The target is the ribonuclease VapC from Haloarculaceae.

Target sequence: MILDACFLIDLLEGDDAAVAKLDEISDDLLVVPTLVYTEVAVGIDPETAAGKRFEEIMDGIPLAPYDGEATRHAVDVQRDLQSRGERIGAVDAMIAGIALARGEPIVTRNAGEFARTPVRVSPY

Starting nanobody, numbered sequentially rather than by an antibody scheme: QVQLQESGGGLVQPGGSLRLSCAASGRVDNIIASSWFRQAPGKEREFVATALRWRGLIFYADSVQGRFTVSRDNAKNTVYLQMNSLKPEDTAVYYCAIYLRLDDGSPETYWGQGTQVTVSS

Folding the sequences together gives this model.
């Protein structure tokens, strides 16, 4: 299960849908894309309680890299969408590439961002 | 059916302490998380703390970190919020939320009625 930025942010704020989703997937292998880690962590001061909570959550969750295979998938996804005038955000295409390289669904509130991609979505 | 009973609110001087309780009754066999929220007059409801079943992890809002502590009595299905070093800005109605996994696997959230906390000289 690949966790996206909105899920991590919602979880840190005690969002009931995110809390319920975490319980549902608690026995699955959870991974966070390196890009997602960067996006969330930049917005959090590490010296605050939120920063320490984020570190506690991330402890024991592997980072999924944006490697060569993920990159090739991201290019394929965005080229296909672009040919139809349906480009998505560059970061979302990269996350889709990671998900496709791993063959795993994305846990997201934003199912619409991935709906036109071959990525499986596990919405919350 | 699930019912929540919040208690422990009141009037306290700055620097004082209060302990809020949230007792869940009814069909509460599968509590997956519990939270405290608060709402000051004219403001939106804000997050205070969440206790997850997942890894026993507990989160606090920055504004209360180090002053507030969540604890649970699973035998009584009760969640506590110990509030120390209270400040006037902690004045609000405090709401308990209990997150359940129902028998059919669906999630449900139950909210208490709220308890007033007033911090004033």
């Amino acid at each position: 299960m690949i966790l996206d930025a909105c899920f991590l942010i919602d979880l840190l704020e005690g969002d009931d849908a995110a809390v319920a989703k975490l319980d549902e997937i608690s026995d699955d292998l959870l991974v966070v894309p390196t890009l997602v880690y960067t996006e969330v962590a930049v917005g959090i001061d590490p010296e605050t309680a939120a920063g320490k909570r984020f570190e506690e959550i991330m402890d024991g969750i592997p980072l999924a890299p944006y490697d060569g295979e993920a990159t090739r998938h991201a290019v394929d996804v965005q080229r296909d969408l672009q040919s139809r005038g349906e480009r998505i955000g560059a970061v979302d295409a990269m996350i889709a590439g990671i998900a496709l390289a791993r063959g795993e669904p994305i846990v997201t509130r934003n199912a619409g961002e991935f709906a036109r991609t071959p990525v499986r979505v596990s919405p919350y | 059916q699930v019912q929540l009973q919040e208690s422990g609110g009141g009037l306290v001087q700055p620097g004082g302490s209060l302990r809020l309780s949230c007792a869940a009754s009814g069909r509460v066999d599968n509590i997956i998380a519990s939270s405290w929220f608060r709402q000051a007059p004219g403001k939106e409801r804000e997050f205070v703390a969440t206790a997850l079943r997942w890894r026993g992890l507990i989160f606090y809002a920055d504004s209360v970190q180090g002053r507030f502590t969540v604890s649970r009595d699973n035998a009584k299905n009760t969640v506590y919020l110990q509030m120390n070093s209270l400040k006037p800005e902690d004045t609000a109605v405090y709401y308990c939320a209990i997150y359940l996994r129902l028998d059919d696997g669906s999630p449900e959230t139950y909210w208490g009625q709220g308890t007033q906390v007033t911090v004033s000289s």

All structures here are predicted, and every outcome is computed from them rather than measured.

Round 1 applies I32H/S35A/L57D to the starting design, our first reference, and the variant underperforms it badly in silico. In the reference, CDR1 residue I32 rests on target A20 and D23, CDR2 residue L57 rests on target E56 and I57, and S35 has no stable contact. An aspartate beside target E56 may be repelled, but the variant has no reliable pose, and no single replacement can be blamed.

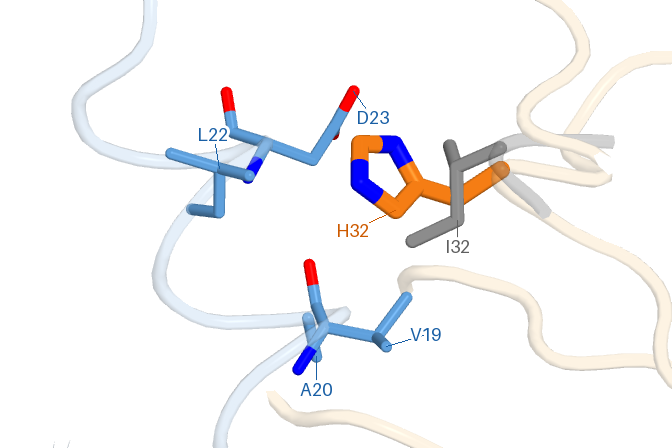
I32H overlaid on the earlier pose near target V19, A20, L22 and D23, with the old side chain gray, the new one orange and target residues blue. In every panel, a dashed line is a polar contact in that particular model; the text follows the consensus of the predictions, so the two can differ.

Round 2, S35D/F59L/Y99G, also underperforms. In the reference, F59 of CDR2 lies against target L12 and R53, while Y99 of CDR3 covers target D16 and V19 and hydrogen-bonds to the G14 backbone. Shrinking both aromatics plausibly costs packing, though the new charge at 35 could also matter, and the variant cannot be placed confidently.

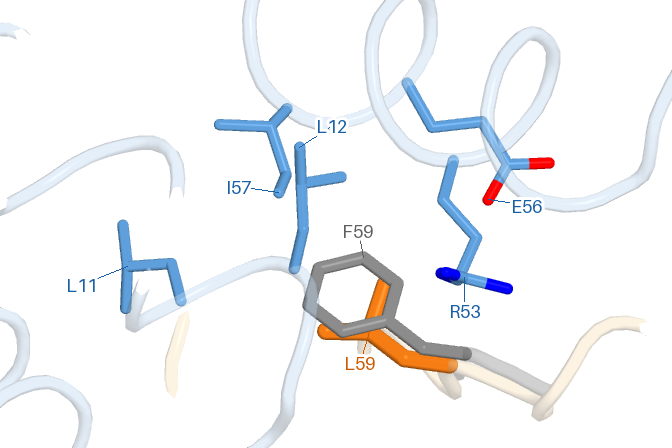
F59L with target L11, L12, R53, E56 and I57.

In round 3, the single CDR3 replacement R101F underperforms the reference. R101 forms a salt bridge with target D23 and a hydrogen bond to the A20 backbone. Phenylalanine can supply neither, which may be why no dependable pose emerges.

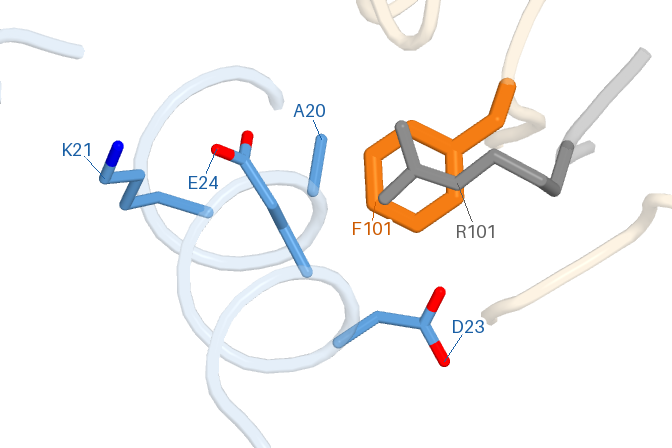
R101F overlaid on the earlier pose, near target A20, K21, D23 and E24.

Round 4 tries L52F in CDR2, which underperforms by a wide margin. The leucine sits against target V19, whereas the variant's placement is uncertain. A rigid ring may fit poorly in these surroundings, even though it keeps the position hydrophobic.

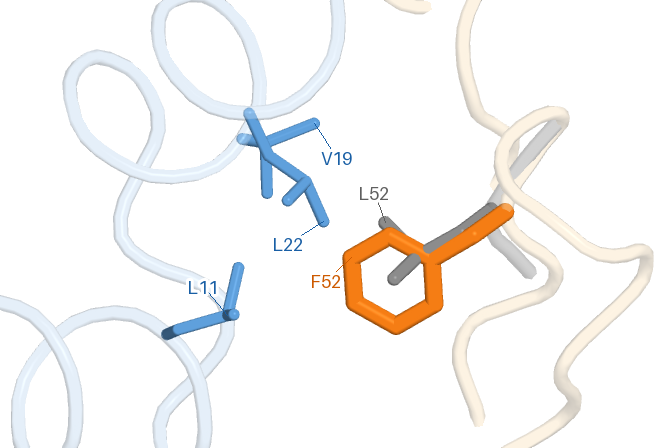
L52F with target L11, V19 and L22.

With A33P in CDR1, round 5 underperforms in silico. A33 only grazes target V19, and proline makes no lasting contact. Binder T50 and L52 gain packing on target V19 and L22, respectively, but binder I32 leaves target A20 and D23, and binder R53 trades its D23 salt bridge for a backbone hydrogen bond. Proline's constrained backbone may be shifting its neighbours.

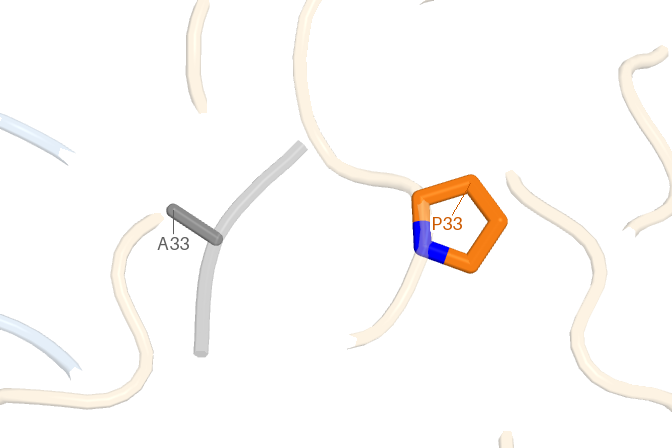
A33P, with the old binder overlaid on the new pose.

Round 6, L57F, performs on a par with the reference and is not kept. The ring holds on to target I57 but not E56, and binder R55 loses its hydrogen bonds to the backbone of both. The position seems to tolerate a larger hydrophobic group without profiting from it.

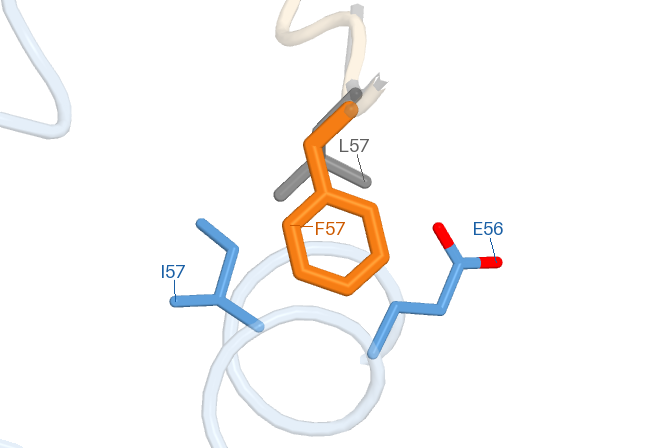
L57F with target E56 and I57.

R101Y, in round 7, underperforms severely. Tyrosine can donate a hydrogen bond, but it lacks the positive charge that pairs R101 with target D23, and the complex has no trustworthy pose. Together with R101F, this suggests that the charge matters.

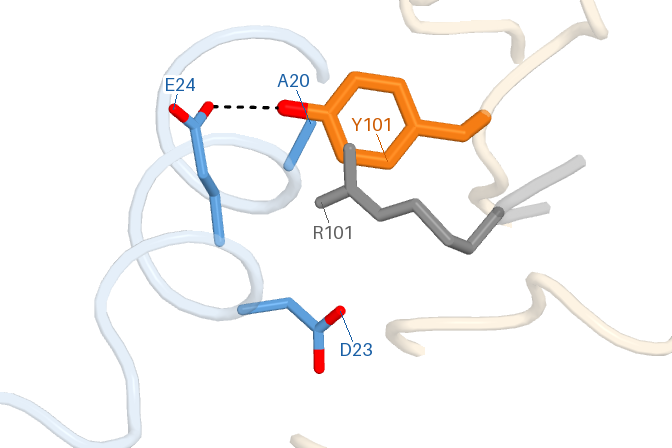
R101Y with target A20, D23 and E24.

Round 8 combines L57Y/F59Q/R101T and underperforms heavily. It alters the CDR2 side chains resting on target L12, R53, E56 and I57 while removing an arginine paired with target D23. Losing R101 is a plausible cause, but with combined replacements and an unresolved pose, the blame cannot be divided.

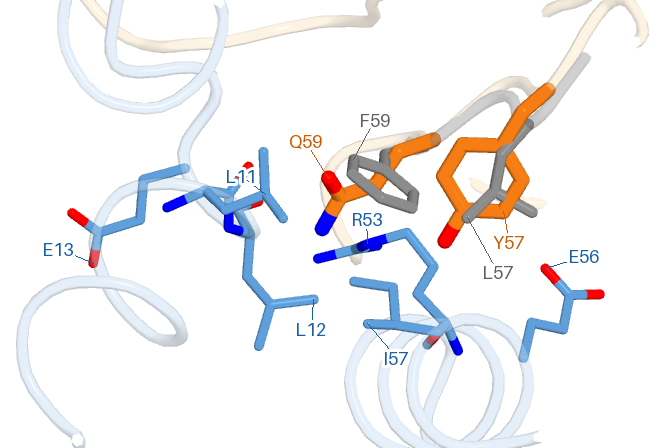
F59Q and L57Y overlaid on the earlier pose, near target L11, L12, E13, R53, E56 and I57.

Round 9 introduces Y99I, which outperforms the reference in silico and takes its place. Isoleucine gives up the hydrogen bond to the target's G14 backbone but still packs against D16 and V19. In the binder framework, D62 replaces Q65 in packing against target A49 and loses its bond to the A50 backbone. A compact hydrophobic group may suit position 99, though the contacts do not clearly explain the gain.

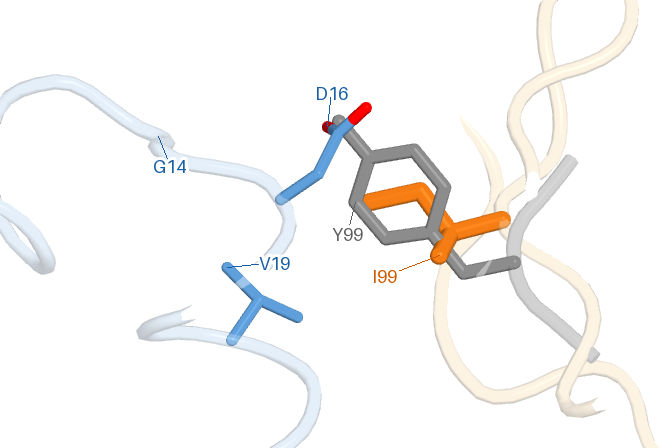
Y99I with target G14, D16 and V19.

Round 10 adds T109R in CDR3 and outperforms by a large margin, so the reference now carries Y99I/T109R. Threonine's hydrogen bond to target D16 becomes a salt bridge. Binder P107 also gains packing on target D16 and A17, while binder R101 loses its bond to the A20 backbone. Pairing a long, positive side chain with the aspartate is the likely source of the improvement.

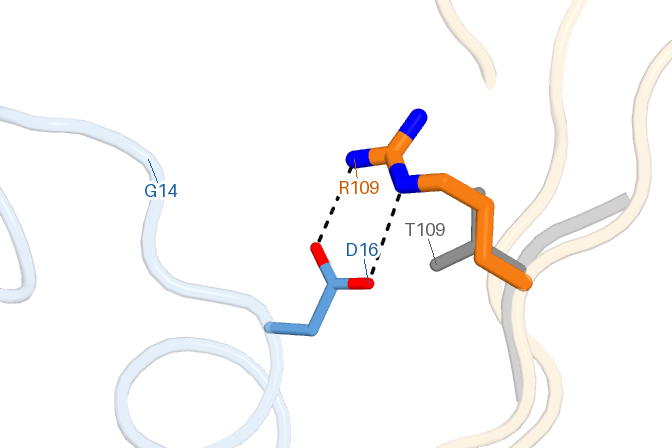
T109R with target G14 and D16.

In round 11, I58L in CDR2 makes no appreciable difference, and the reference stands. Either isomer merely brushes target E56, so little seems to depend on its branching. Binder W54 loses contact with target I57 at no evident cost.

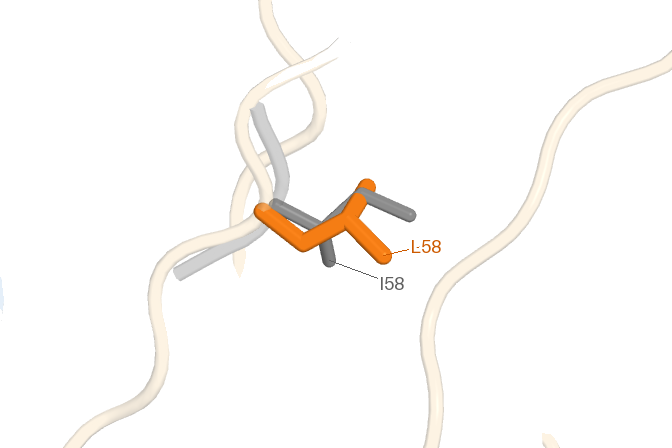
A close-up of I58L.

Round 12 tests L52W, and the design underperforms sharply. In the current reference L52 scarcely reaches target V19, whereas tryptophan spans a hydrophobic patch of L11, V19, L22 and I57. Meanwhile, binder R101 loses packing on target A20, and binder P107 on target A17. The larger ring may unsettle CDR3, but these losses do not obviously account for so large a drop.

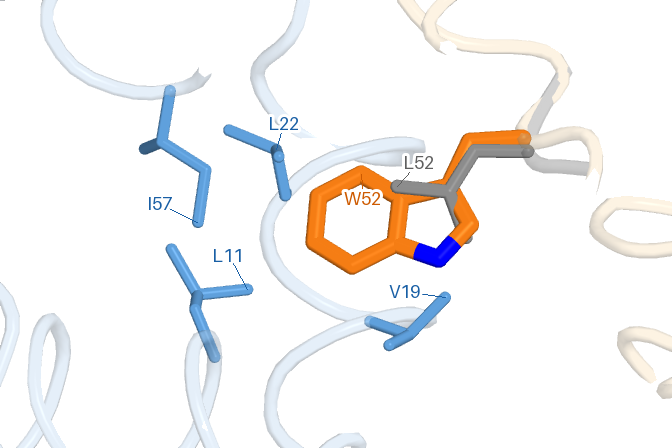
L52W with target L11, V19, L22 and I57.

I31T/I58T/I99R, in round 13, greatly underperforms the reference. Binder I31 in CDR1 and I58 have little or no target contact, while I99 lies against target D16. That casts suspicion on the arginine, which might compete with binder R109 for the aspartate, but it is not tested alone and no convincing pose results.

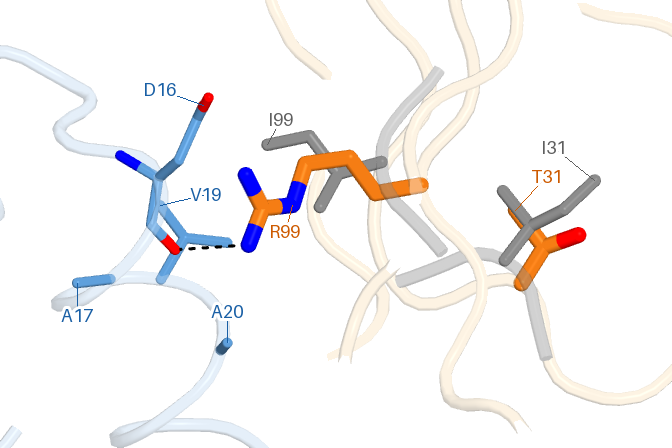
I99R and I31T with target D16, A17, V19 and A20.

Round 14 makes the CDR3 replacements D103S/P107T/E108R, comes out level with the reference and is set aside. Positions 103 and 108 have no steady contact before or after, which may explain why their charges can change. T107 keeps target A20 but releases D16 and A17, and binder R101 regains its bond to the A20 backbone while losing some packing.

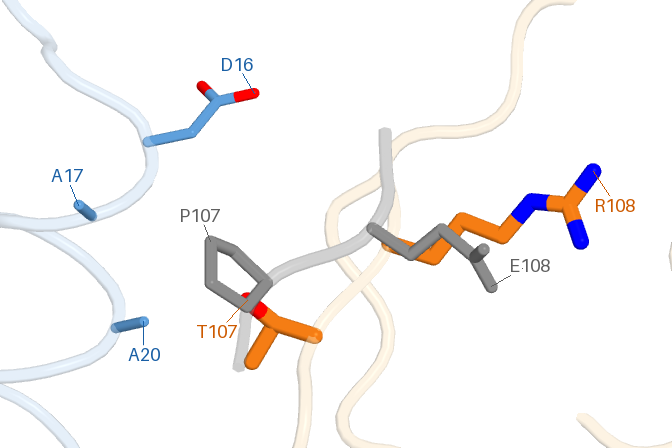
P107T and E108R with target D16, A17 and A20.

Round 15, I99R/P107T/R109T, underperforms steeply in silico. The salt bridge to target D16 moves to binder R99, leaving T109 hardly in contact and T107 against target A20 alone. Since P107T was tolerated in round 14, the other replacements are likelier causes. A salt bridge to the same partner may not be worth as much from another position.

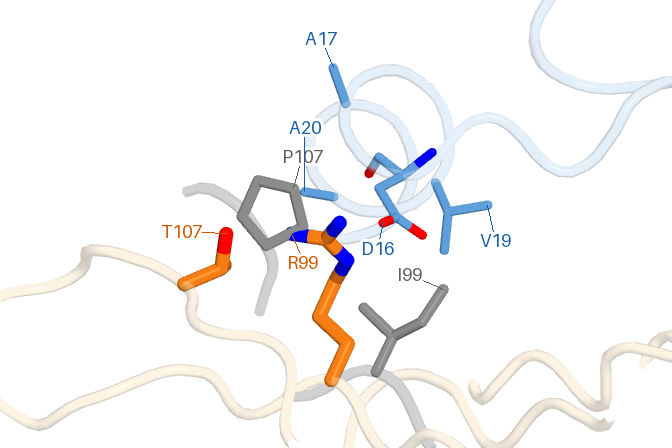
I99R and P107T with target D16, A17, V19 and A20.

Round 16 brings L52W/P107S/E108Q, which outperforms the reference and is carried forward. W52 again covers target L11, V19, L22 and I57. Unlike the proline, S107 only skims target A20, and Q108 makes no stable contact. Binder R101 recovers its bond to the target's A20 backbone and keeps its packing there, though it loses E24. Because L52W alone did so poorly, the difference lies with P107S/E108Q. Perhaps removing the proline lets CDR3 adjust to the tryptophan, but the two loop replacements are not tested separately.

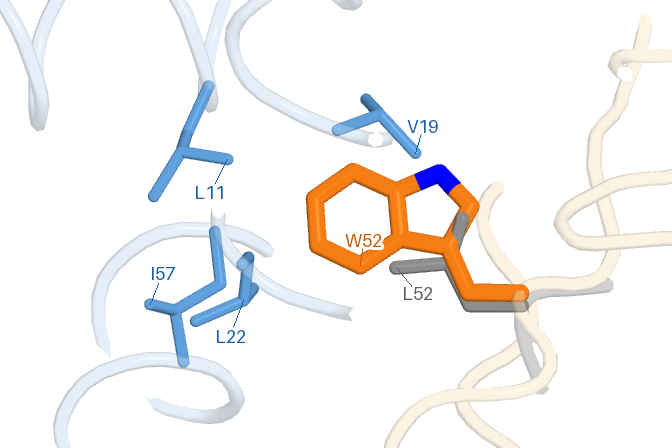
L52W with target L11, V19, L22 and I57.

In round 17, R109W underperforms the new reference by a long way. R109 both lies against target D16 and forms a salt bridge with it. Tryptophan offers bulk without charge, and the binder can no longer be placed reliably, which supports the idea that this site needs a cation.

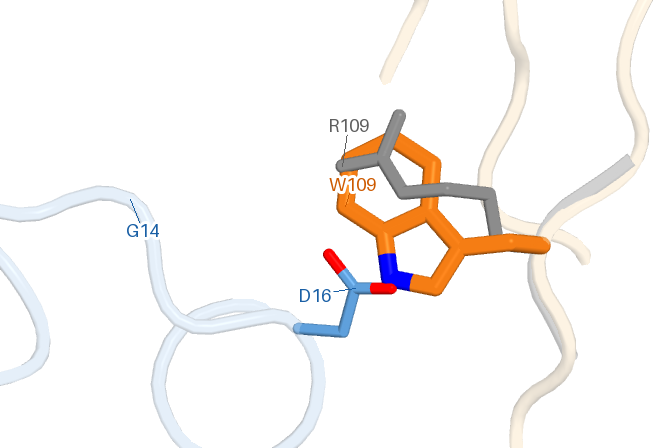
R109W overlaid on the earlier pose, near target G14 and D16.

Round 18 places R55H in CDR2, and it strongly underperforms in silico. R55 hydrogen-bonds to the backbone of target E56 and D59. Histidine is shorter and mostly neutral, so it probably cannot reproduce those bonds, although the variant's pose is too uncertain to confirm this.

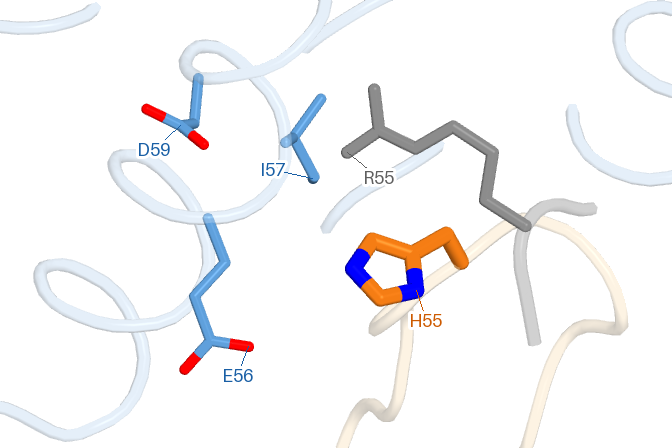
R55H with target E56, I57 and D59.

The best design is the one from round 16. It carries L52W/Y99I/P107S/E108Q/T109R, far outperforms the start in silico and has a confidently predicted interface.

Final sequence: QVQLQESGGGLVQPGGSLRLSCAASGRVDNIIASSWFRQAPGKEREFVATAWRWRGLIFYADSVQGRFTVSRDNAKNTVYLQMNSLKPEDTAVYYCAIILRLDDGSSQRYWGQGTQVTVSS

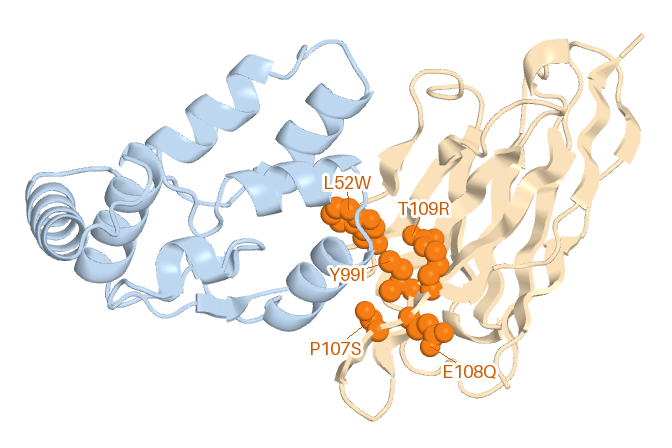
The whole final complex, with the target pale blue, the binder pale orange and side chains that differ from the start as orange spheres.

Against this target, the predictions favor arginines around a hydrophobic centre. Binder R109 pairs with target D16, binder R101 and R53 pair with target D23, and binder R55 reaches the target backbone at E56 and D59. Between them, the favored side chains are nonpolar: a compact I99 on target D16 and V19, I32 on target V19, A20 and D23, W54 on target L22 and S26, and L57 and F59 along the target helix bearing E56 and I57. Binder W52 covers the patch formed by target L11, V19, L22 and I57, but is favored only alongside P107S/E108Q.

The predictions argue against replacing binder R55, R101 or R109, putting proline at 33, or enlarging 52 on its own. Less certainly, since the evidence comes from combined replacements, they disfavor aspartate at 57, smaller side chains at 59, and glycine or arginine at 99. Binder positions 58, 103 and 108 make little or no contact and appear more forgiving.